# Designing a minibinder for a YdcF family protein

The target is a YdcF family protein from Actinomadura decatromicini.

Target sequence: MGSRVRASSIGTNQVPQVEIAAERYRRGLAPLIIATGGVNRHNQIIEGRVFRDLLVERGVPAGVIRVEDQSANTWENVERALPFLREALAAGLAVTAVTKWYHRRAVHVLKTVAPEIGPFHAIGWDPVYSGEVITRHNWPDVPAARRRVVREWDEVTRRVGDGSFATAERSGGVWR

Starting binder sequence: MKNAFIFIAYDDDDDESEEEFKKFLKKLLKRYKGKGISEKELYELLIILINEKDFDDESEEDFE

Structure prediction before any mutation:
């Protein structure tokens, strides 16, 4: 399979979440993949559908992929994916969230909106902002990155403090 | 172990200017300034707190 990232043809250089899930599928570790995301307001593409197409291109059968294509935010990603998350539970599957490494609200929202999934895993990937791959080591030096990282920490801290997000903690490699 | 993988998107509505962010950051840090450390020292501590590794890297076998 051609591994050239099609991001250059759709306006990005990399689609890490797709690569991660496709790699796990090829190893027999990802029998269900839930691609979420409605219209991206910046480019008008429907993210969940683009992710499905990219997964199929990388050899993931359509029957493995569930598409949620109406969500406008993180909360709705999880809320609208509930039927698919319940399908995973009925099949005896644990859940792994795939999101940007700094996107802490992903685990809090997942626990708050879908507590029935029980303990889960989270894989973080490195976004690109201002032409830089953003890591835990360089984000303070890149203005677009530091705004997002600090704002995310602040948002989660406030929402846990006011009770709108469940607490979440990582223990033994899983989130509870 | 076999998992269902779910992609979770970030709410990327950042239209914020650097000037707006710097004002926000100063207010955030001022809350703690009266405790005998500088704003620079507080920002360095915030970086340490944020950088605690919470998520697995894509290369880790997080479900083995």
């Amino acid at each position: 399979m051609g591994s050239r990232v099609r991001a250059s043809s759709i306006g990005t250089n990399q689609v890490p979440q797709v690569e991660i899930a496709a790699e796990r599928y090829r190893r027999g570790l990802a029998p269900l993949i839930i691609a979420t995301g409605g219209v991206n307001r910046h480019n008008q593409i429907i993210e969940g559908r683009v992710f499905r197409d990219l997964l199929v291109e990388r050899g993931v059968p359509a029957g493995v992929i569930r598409v949620e294509d109406q969500s406008a935010n993180t909360w709705e990603n999880v809320e609208r994916a509930l039927p698919f998350l319940r399908e995973a539970l009925a099949a005896g599957l644990a859940v792994t969230a795939v999101t940007k490494w700094y996107h802490r609200r992903a685990v809090h929202v997942l626990k708050t909106v879908a507590p029935e999934i029980g303990p889960f895993h989270a894989i973080g990937w490195d976004p690109v902002y201002s032409g830089e791959v953003i890591t835990r080591h360089n984000w303070p030096d890149v203005p677009a990155a530091r705004r997002r990282v600090v704002r995310e920490w602040d948002e989660v801290t406030r929402r846990v403090g006011d009770g709108s997000f469940a607490t979440a903690e990582r223990s033994g490699g899983v989130w509870r | 172990m076999k998992n269902a993988f779910i992609f979770i998107a970030y709410d990327d509505d950042d239209d914020e200017s650097e000037e707006e962010f710097k004002k926000f950051l100063k207010k955030l840090l001022k809350r703690y300034k009266g405790k005998g450390i500088s704003e620079k020292e507080l920002y360095e501590l915030l970086i340490i707190l944020i950088n605690e590794k919470d998520f697995d890297d894509e290369s880790e076998e997080d479900f083995e």

Every structure and binding outcome here comes from prediction, and none has been measured.

## Design 1: F5H and E61D

With F5H and E61D, the predicted bond with the target is weaker than in the starting design. Position 5 lies in the binder's strand, which pairs with target L32 and I34. Histidine keeps that pairing, rests against target R24, A30, T96 and V98 as phenylalanine did, and adds a hydrogen bond to R24. The shorter acid at loop position 61 still pairs with target R27. Binder E58 loses its hydrogen bond to R24, but the contacts offer no clear explanation. Both edits are dropped.

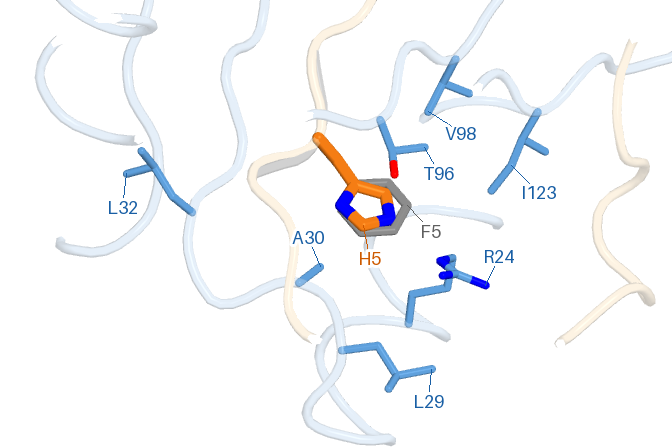
F5H beside target R24, A30, T96 and V98, with the old side chain gray, the new one orange and target residues blue. Dashes in these pictures mark polar contacts in a single prediction; the text goes by what most predictions agree on, which may be fewer bonds.

## Design 2: A4Y and F24A

Under A4Y and F24A, modelled binding is worse. Tyrosine in the strand extends alanine's contacts to target A88 and V95, although binder F5 loses its backbone pairing with target L32. In the binder's first helix, F24 lay against target R151 and D154, and alanine makes no lasting contact. Either the lost ring or a disturbed strand could be responsible.

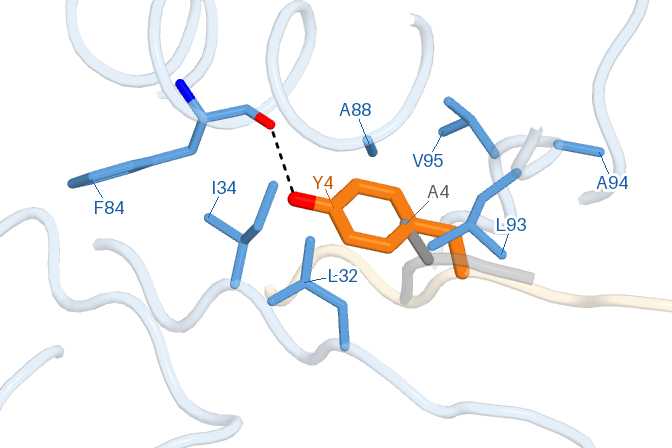
A4Y among target L32, A88, L93 and V95.

## Design 3: E18P, F55M and D62I

With the starting design as the baseline, E18P, F55M and D62I keep predicted affinity about level. Proline in the first helix gives up salt bridges to target R146 and R147. Methionine at loop position 55 retains much of the ring's site, including target W101 and R104, but loses H103, V107 and W175. Isoleucine at 62 still touches target H121, without the hydrogen bond. The lost contacts seem dispensable here, unless small gains offset them.

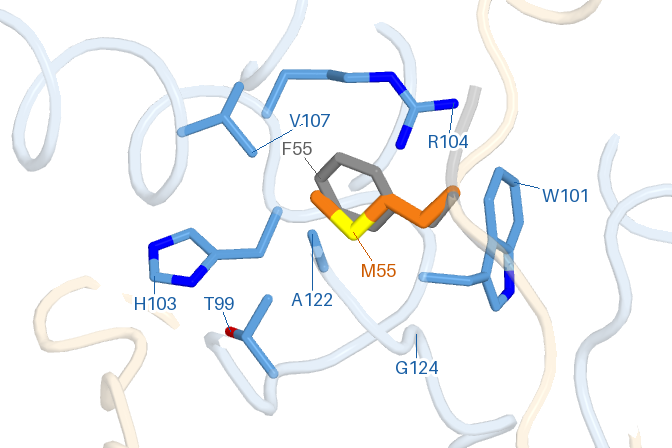
F55M near target T99, W101, R104 and A122.

## Design 4: F7K and I8K

Modelling suggests that, with F7K and I8K, the binder loses a great deal of affinity, and no reliable bound arrangement emerges. Binder F7 filled a largely hydrophobic pocket lined by target V18, A21, I33, A35, F51 and L55, while I8 lay against target A106. Burying charges here is probably very costly, though the two lysines cannot be judged separately.

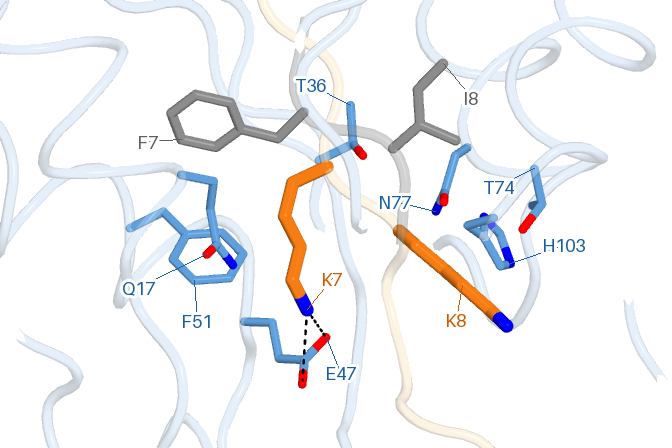
F7K and I8K with target Q17, T36, F51, N77 and H103.

## Design 5: F5M and F21Y

The predicted effect of F5M and F21Y on binding is detrimental. Methionine preserves the strand pairing and exchanges contact with target T96 for A21. In the first helix, F21 lay across target R146, R147 and V150; tyrosine keeps the arginines but loses the valine, as does binder I50. Poorer coverage of this hydrophobic spot may contribute.

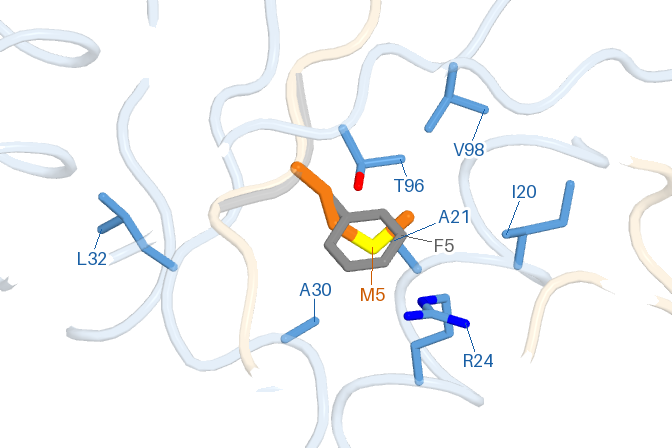
F5M beside target A21, R24, A30 and V98.

## Design 6: I8Y, D14E and E52Q

The variant with I8Y, D14E and E52Q should bind about as well as the starting design. Tyrosine, just past the binder's strand, reaches beyond target A106 to T74, N77, V78 and A97, but loses isoleucine's backbone bonds to V98 and T99. The loop acid at 14 switches from target R147 and R148 to R41, and position 52 hardly participates in either form. There is apparently room for a ring at 8, with no net benefit in this combination.

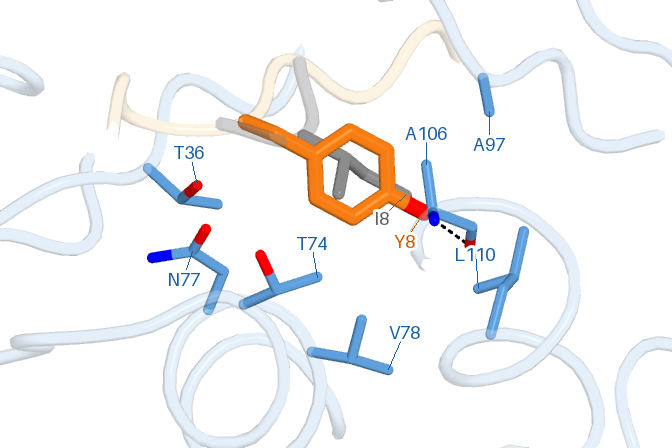
I8Y among target T74, N77, V78, A97 and A106.

## Design 7: Y10F and E61D

With Y10F and E61D, the computed bond is about as strong as in the starting design. Without its hydroxyl, the loop's ring moves from target K100, Y102, H103 and E152 to A72 and N73. Binder D61 pairs with target R24 as well as R27. The loop seems able to settle in different ways. The starting design remains the best design so far.

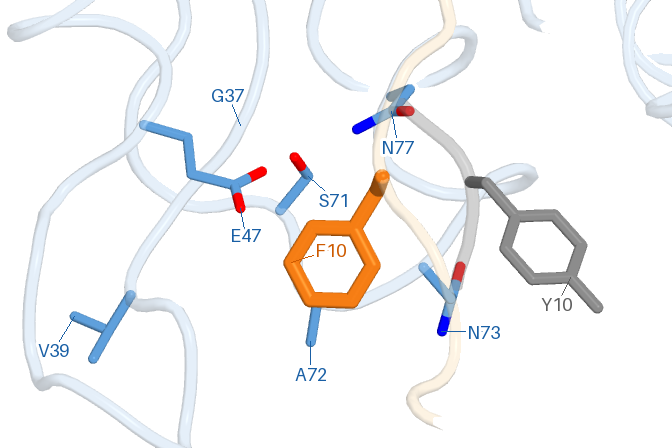
Y10F near target A72, N73 and N77, with the old binder overlaid on the new pose.

## Design 8: A4I and D56P

Under A4I and D56P, predicted binding is better. Isoleucine only grazes target L32, A94 and T96 in this model, so the contacts show no benefit from it, although branched side chains generally suit strands. At loop position 56, proline trades a salt bridge to target R170 and backbone bonds to A122 and G124 for contact with T99, H103 and R104. It may also stiffen the loop. Both edits are carried forward in the new best design so far.

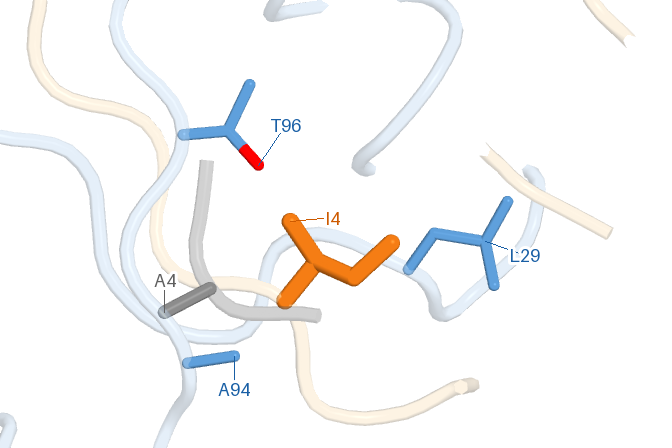
A4I near target L29, A94 and T96, with the old binder overlaid on the new pose.

## Design 9: Y43L and K53S

Relative to the best design so far, Y43L and K53S leave predicted affinity about unchanged. Leucine in the second helix meets target R146, which tyrosine only brushed. Serine removes a positive loop charge near target R104 and hydrogen bonds to W153, but gives up lysine's packing against both. Gains and losses may cancel, and neither edit is kept.

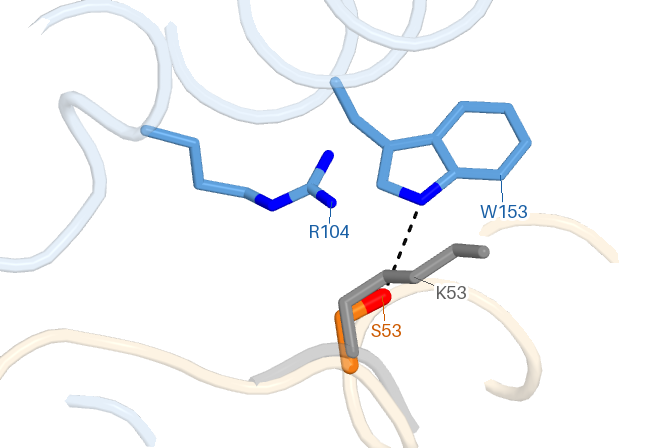
K53S beside target R104 and W153.

## Design 10: F5H and A9D

Modelling suggests that, with F5H and A9D, the binder gains affinity. F5 was only loosely engaged in the best design so far, whereas histidine pairs with target L32 and I34 and hydrogen bonds to R24. Aspartate replaces a scarcely involved loop alanine and hydrogen bonds to target Q17 and W125, with backbone bonds to N77 and K100.

F5H also appeared in design 1, which fared worse, so the gain may come from D9 or depend on the changed background. Both edits are carried forward.

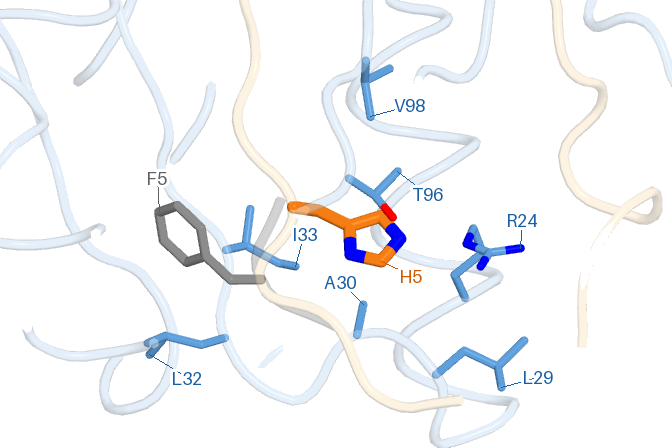
F5H beside target R24, A30, T96 and V98, with the old binder overlaid on the new pose.

## Design 11: Y10R, Y43F and D57S

The computed effect of Y10R, Y43F and D57S is unfavorable. Arginine stays against target A72 and N73 and replaces tyrosine's hydrogen bond to R41 with a salt bridge to E47. Phenylalanine at 43 settles against target W139, P140, R146 and V150. Serine at loop position 57 loses salt bridges to target R136 and R170 but pairs with the backbone of A122 and G124. Despite the new contacts, binder I8, D9 and D11 each lose one, perhaps because their loop is displaced.

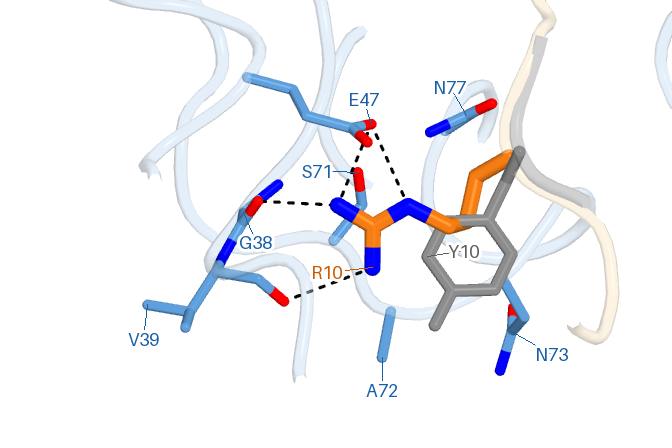
Y10R near target G38, V39, E47, A72 and N73.

## Design 12: D14E and F21I

The variant with D14E and F21I should bind far less tightly than the best design so far. Glutamate still touches target H42 but loses the hydrogen bond to it and the salt bridge to R41. Isoleucine reaches only target R147, where F21 also covered R146, V150 and R151. D14E was tolerated in design 6, which casts suspicion on the missing ring, although that background differed.

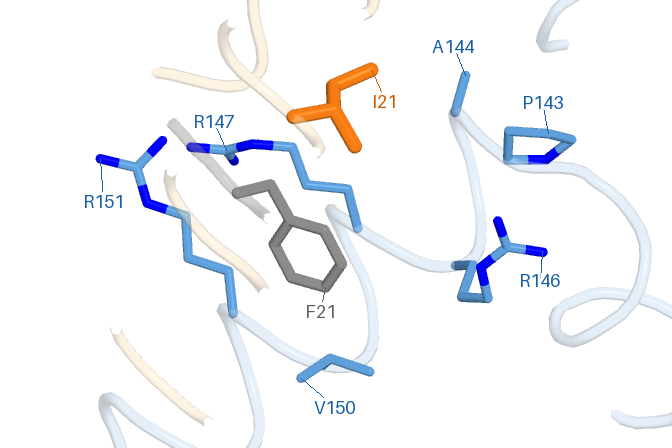
F21I facing target R146, R147, V150 and R151.

## Design 13: K53M and F63Y

With K53M and F63Y, the predicted bond is about as strong as in the best design so far. Methionine preserves lysine's contacts with target R104 and W153 without its charge. In the binder's tail, tyrosine abandons F63's contacts with target R24, H121 and I123. Neither removal of the like charge at 53 has produced an overall gain, so that repulsion may be mild. The edits are not kept.

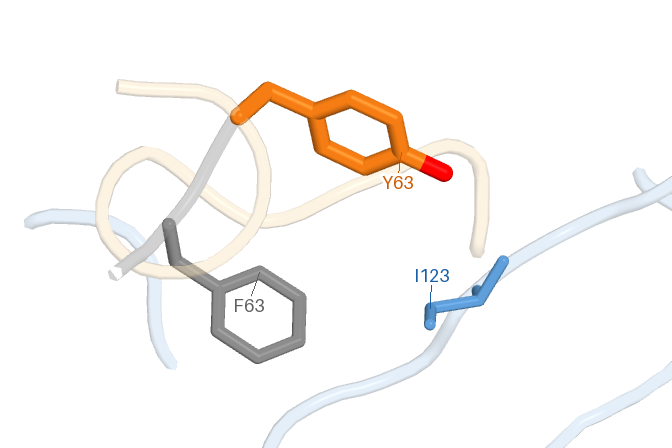
F63Y with target I123, the old binder overlaid on the new pose.

## Design 14: D12P, N51D and E58W

Under D12P, N51D and E58W, modelled binding is far worse. Proline forfeits the loop's salt bridge to target R105 and hydrogen bonds to T74. At the end of the second helix, aspartate loses N51's hydrogen bonds to target R136 and W139. Tryptophan touches target I123 but lacks E58's backbone pairing with A122 and G124. Polar anchors fail at separate sites, and any of them could matter.

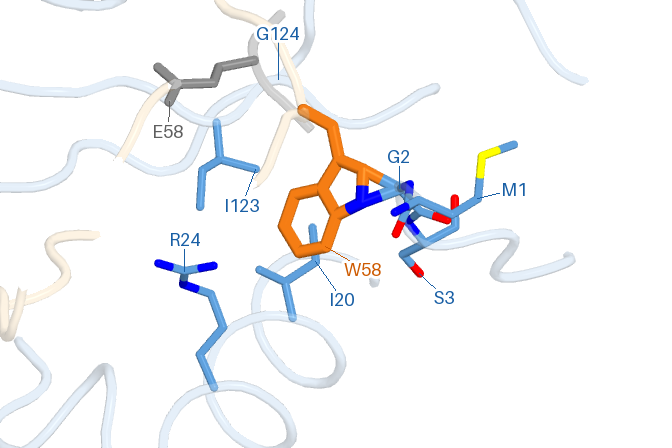
E58W near target I20, R24, I123 and G124.

## Design 15: K2A and F21M

Against the best design so far, K2A and F21M sharply lower predicted affinity. Near the binder's N-terminus, alanine touches target P31 just as lysine did. Methionine at 21, like isoleucine, retains only target R147. Every replacement tried for F21 loses target V150, which suggests that a flat, nonpolar ring best spans this valine and the neighboring arginine stems.

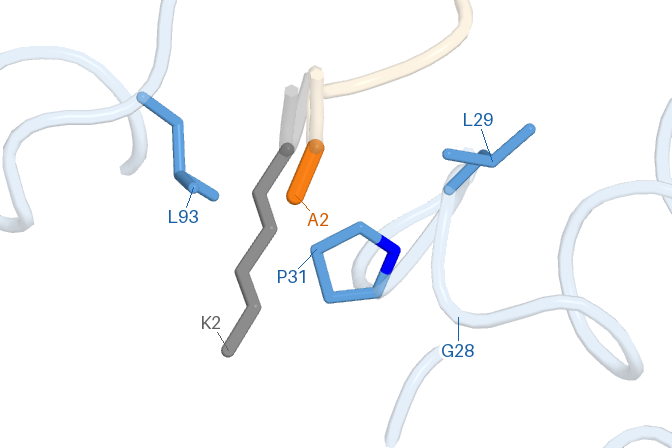
K2A near target G28, L29, P31 and L93.

## Design 16: E18K and F63I

Modelling suggests that, with E18K and F63I, the binder loses affinity. Lysine breaks the salt bridges to target R146 and R147 and finds no new partner. Isoleucine in the tail keeps target H121 and I123 but loses R24. Earlier designs tolerated losing the contacts at either position, so a positive charge near the arginines is a plausible cause.

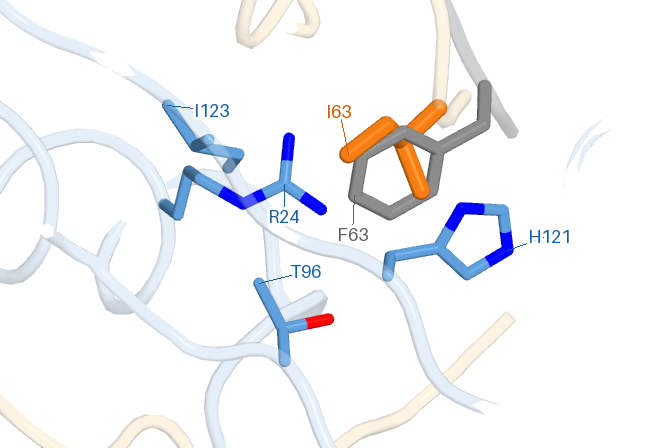
F63I near target R24, H121 and I123.

## Design 17: D12E, D13F and D57A

The predicted effect of D12E, D13F and D57A is favorable. Glutamate maintains the loop's links to target T74 and R105, though it approaches the like charge of E152. Phenylalanine gives up D13's salt bridge to R105, but removes an acid from beside E152 and lies against both R151 and E152.

Alanine at 57 exchanges salt bridges to target R136 and R170 for backbone pairing with A122 and G124. Serine made that pairing in design 11 without an overall gain, so F13 is an appealing explanation, though it is not isolated. All three edits are carried forward.

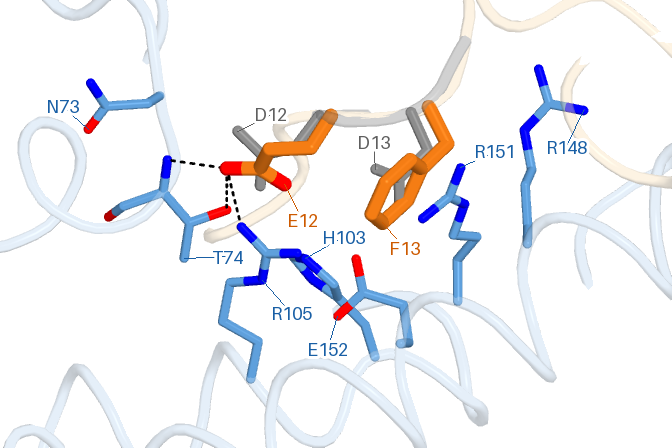
D12E and D13F near target T74, R105, R151 and E152.

## Design 18: E18R, L28R and L49N

The variant with E18R, L28R and L49N should bind much less tightly than the best design so far. Arginine at 18 loses the salt bridge to target R146 and again adds positive charge to a basic region. The helical leucines at 28 and 49 both rested on target W153. Binder R28 instead pairs with target D154, which binder R31 loses, while N49 scarcely reaches W153. Uncovering the tryptophan probably adds to the cost.

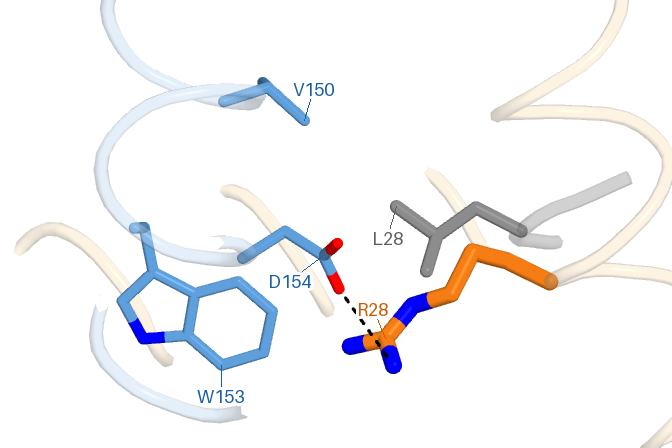
L28R near target V150, W153 and D154.

## Design 19: I8P and F24Y

With I8P and F24Y, the predicted bond is far weaker than in the best design so far, and the binder shifts on the target. Proline, which has no backbone NH, loses I8's hydrogen bonds to target V98, T99 and H103 and moves from A106 and L110 toward T36, G37, E47 and N77. Tyrosine keeps F24's contacts and adds a hydrogen bond to target D154. Distortion at the strand's end is the likelier cause.

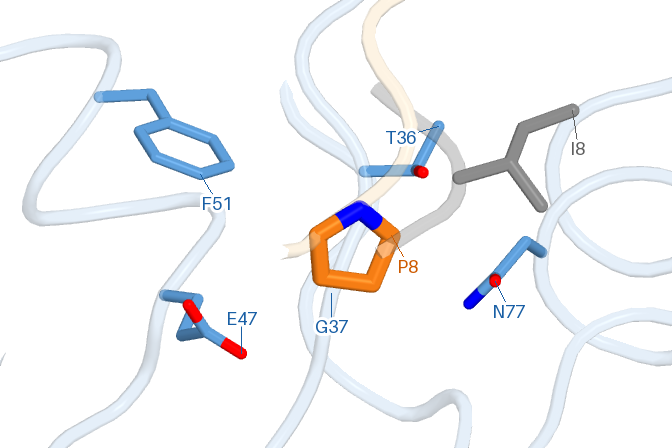
I8P near target T36, G37, E47 and N77, with the old binder overlaid on the new pose.

## The final design

Design 17 is the best overall, carrying A4I, F5H, A9D, D12E, D13F, D56P and D57A. It is predicted to bind far better than the starting design, with a confidently modelled interface.

Final sequence: MKNIHIFIDYDEFDDESEEEFKKFLKKLLKRYKGKGISEKELYELLIILINEKDFPAESEEDFE

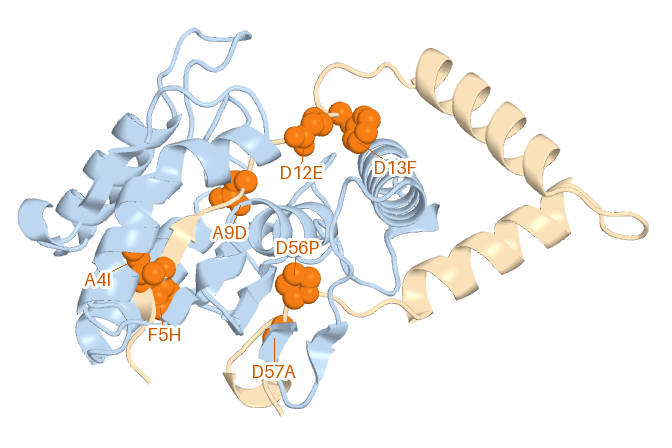
The final complex, with the target pale blue, the binder pale orange and side chains that differ from the start as orange spheres.

## What this target wants from a binder

The predictions favor a binder strand that pairs with target L32 and I34 on one side and A94, T96 and V98 on the other. Binder I4 and I6 supply branched hydrophobic groups, H5 bonds to target R24, F7 fills the pocket by target F51, and an uncharged residue at 8 faces target A106. In the following loop, the favored combination has D9 at target Q17, an acid at 12 for target R105, and F13 against target R151 and E152.

On the binder's helices, the models favor phenylalanine at 21 over target V150, a ring at 24, leucines at 28 and 49 around target W153, and N51 bonded to target R136 and W139. Further along, binder P56 and A57 fit beside target A122. Positions 43, 53 and 61 appear more forgiving.

The predictions argue against lysines at binder positions 7 and 8, proline at 8, positive charge at 18, replacing F21, and stripping the polar anchors at 12, 51 and 58 together. Because the edits came in groups, these preferences remain inferences.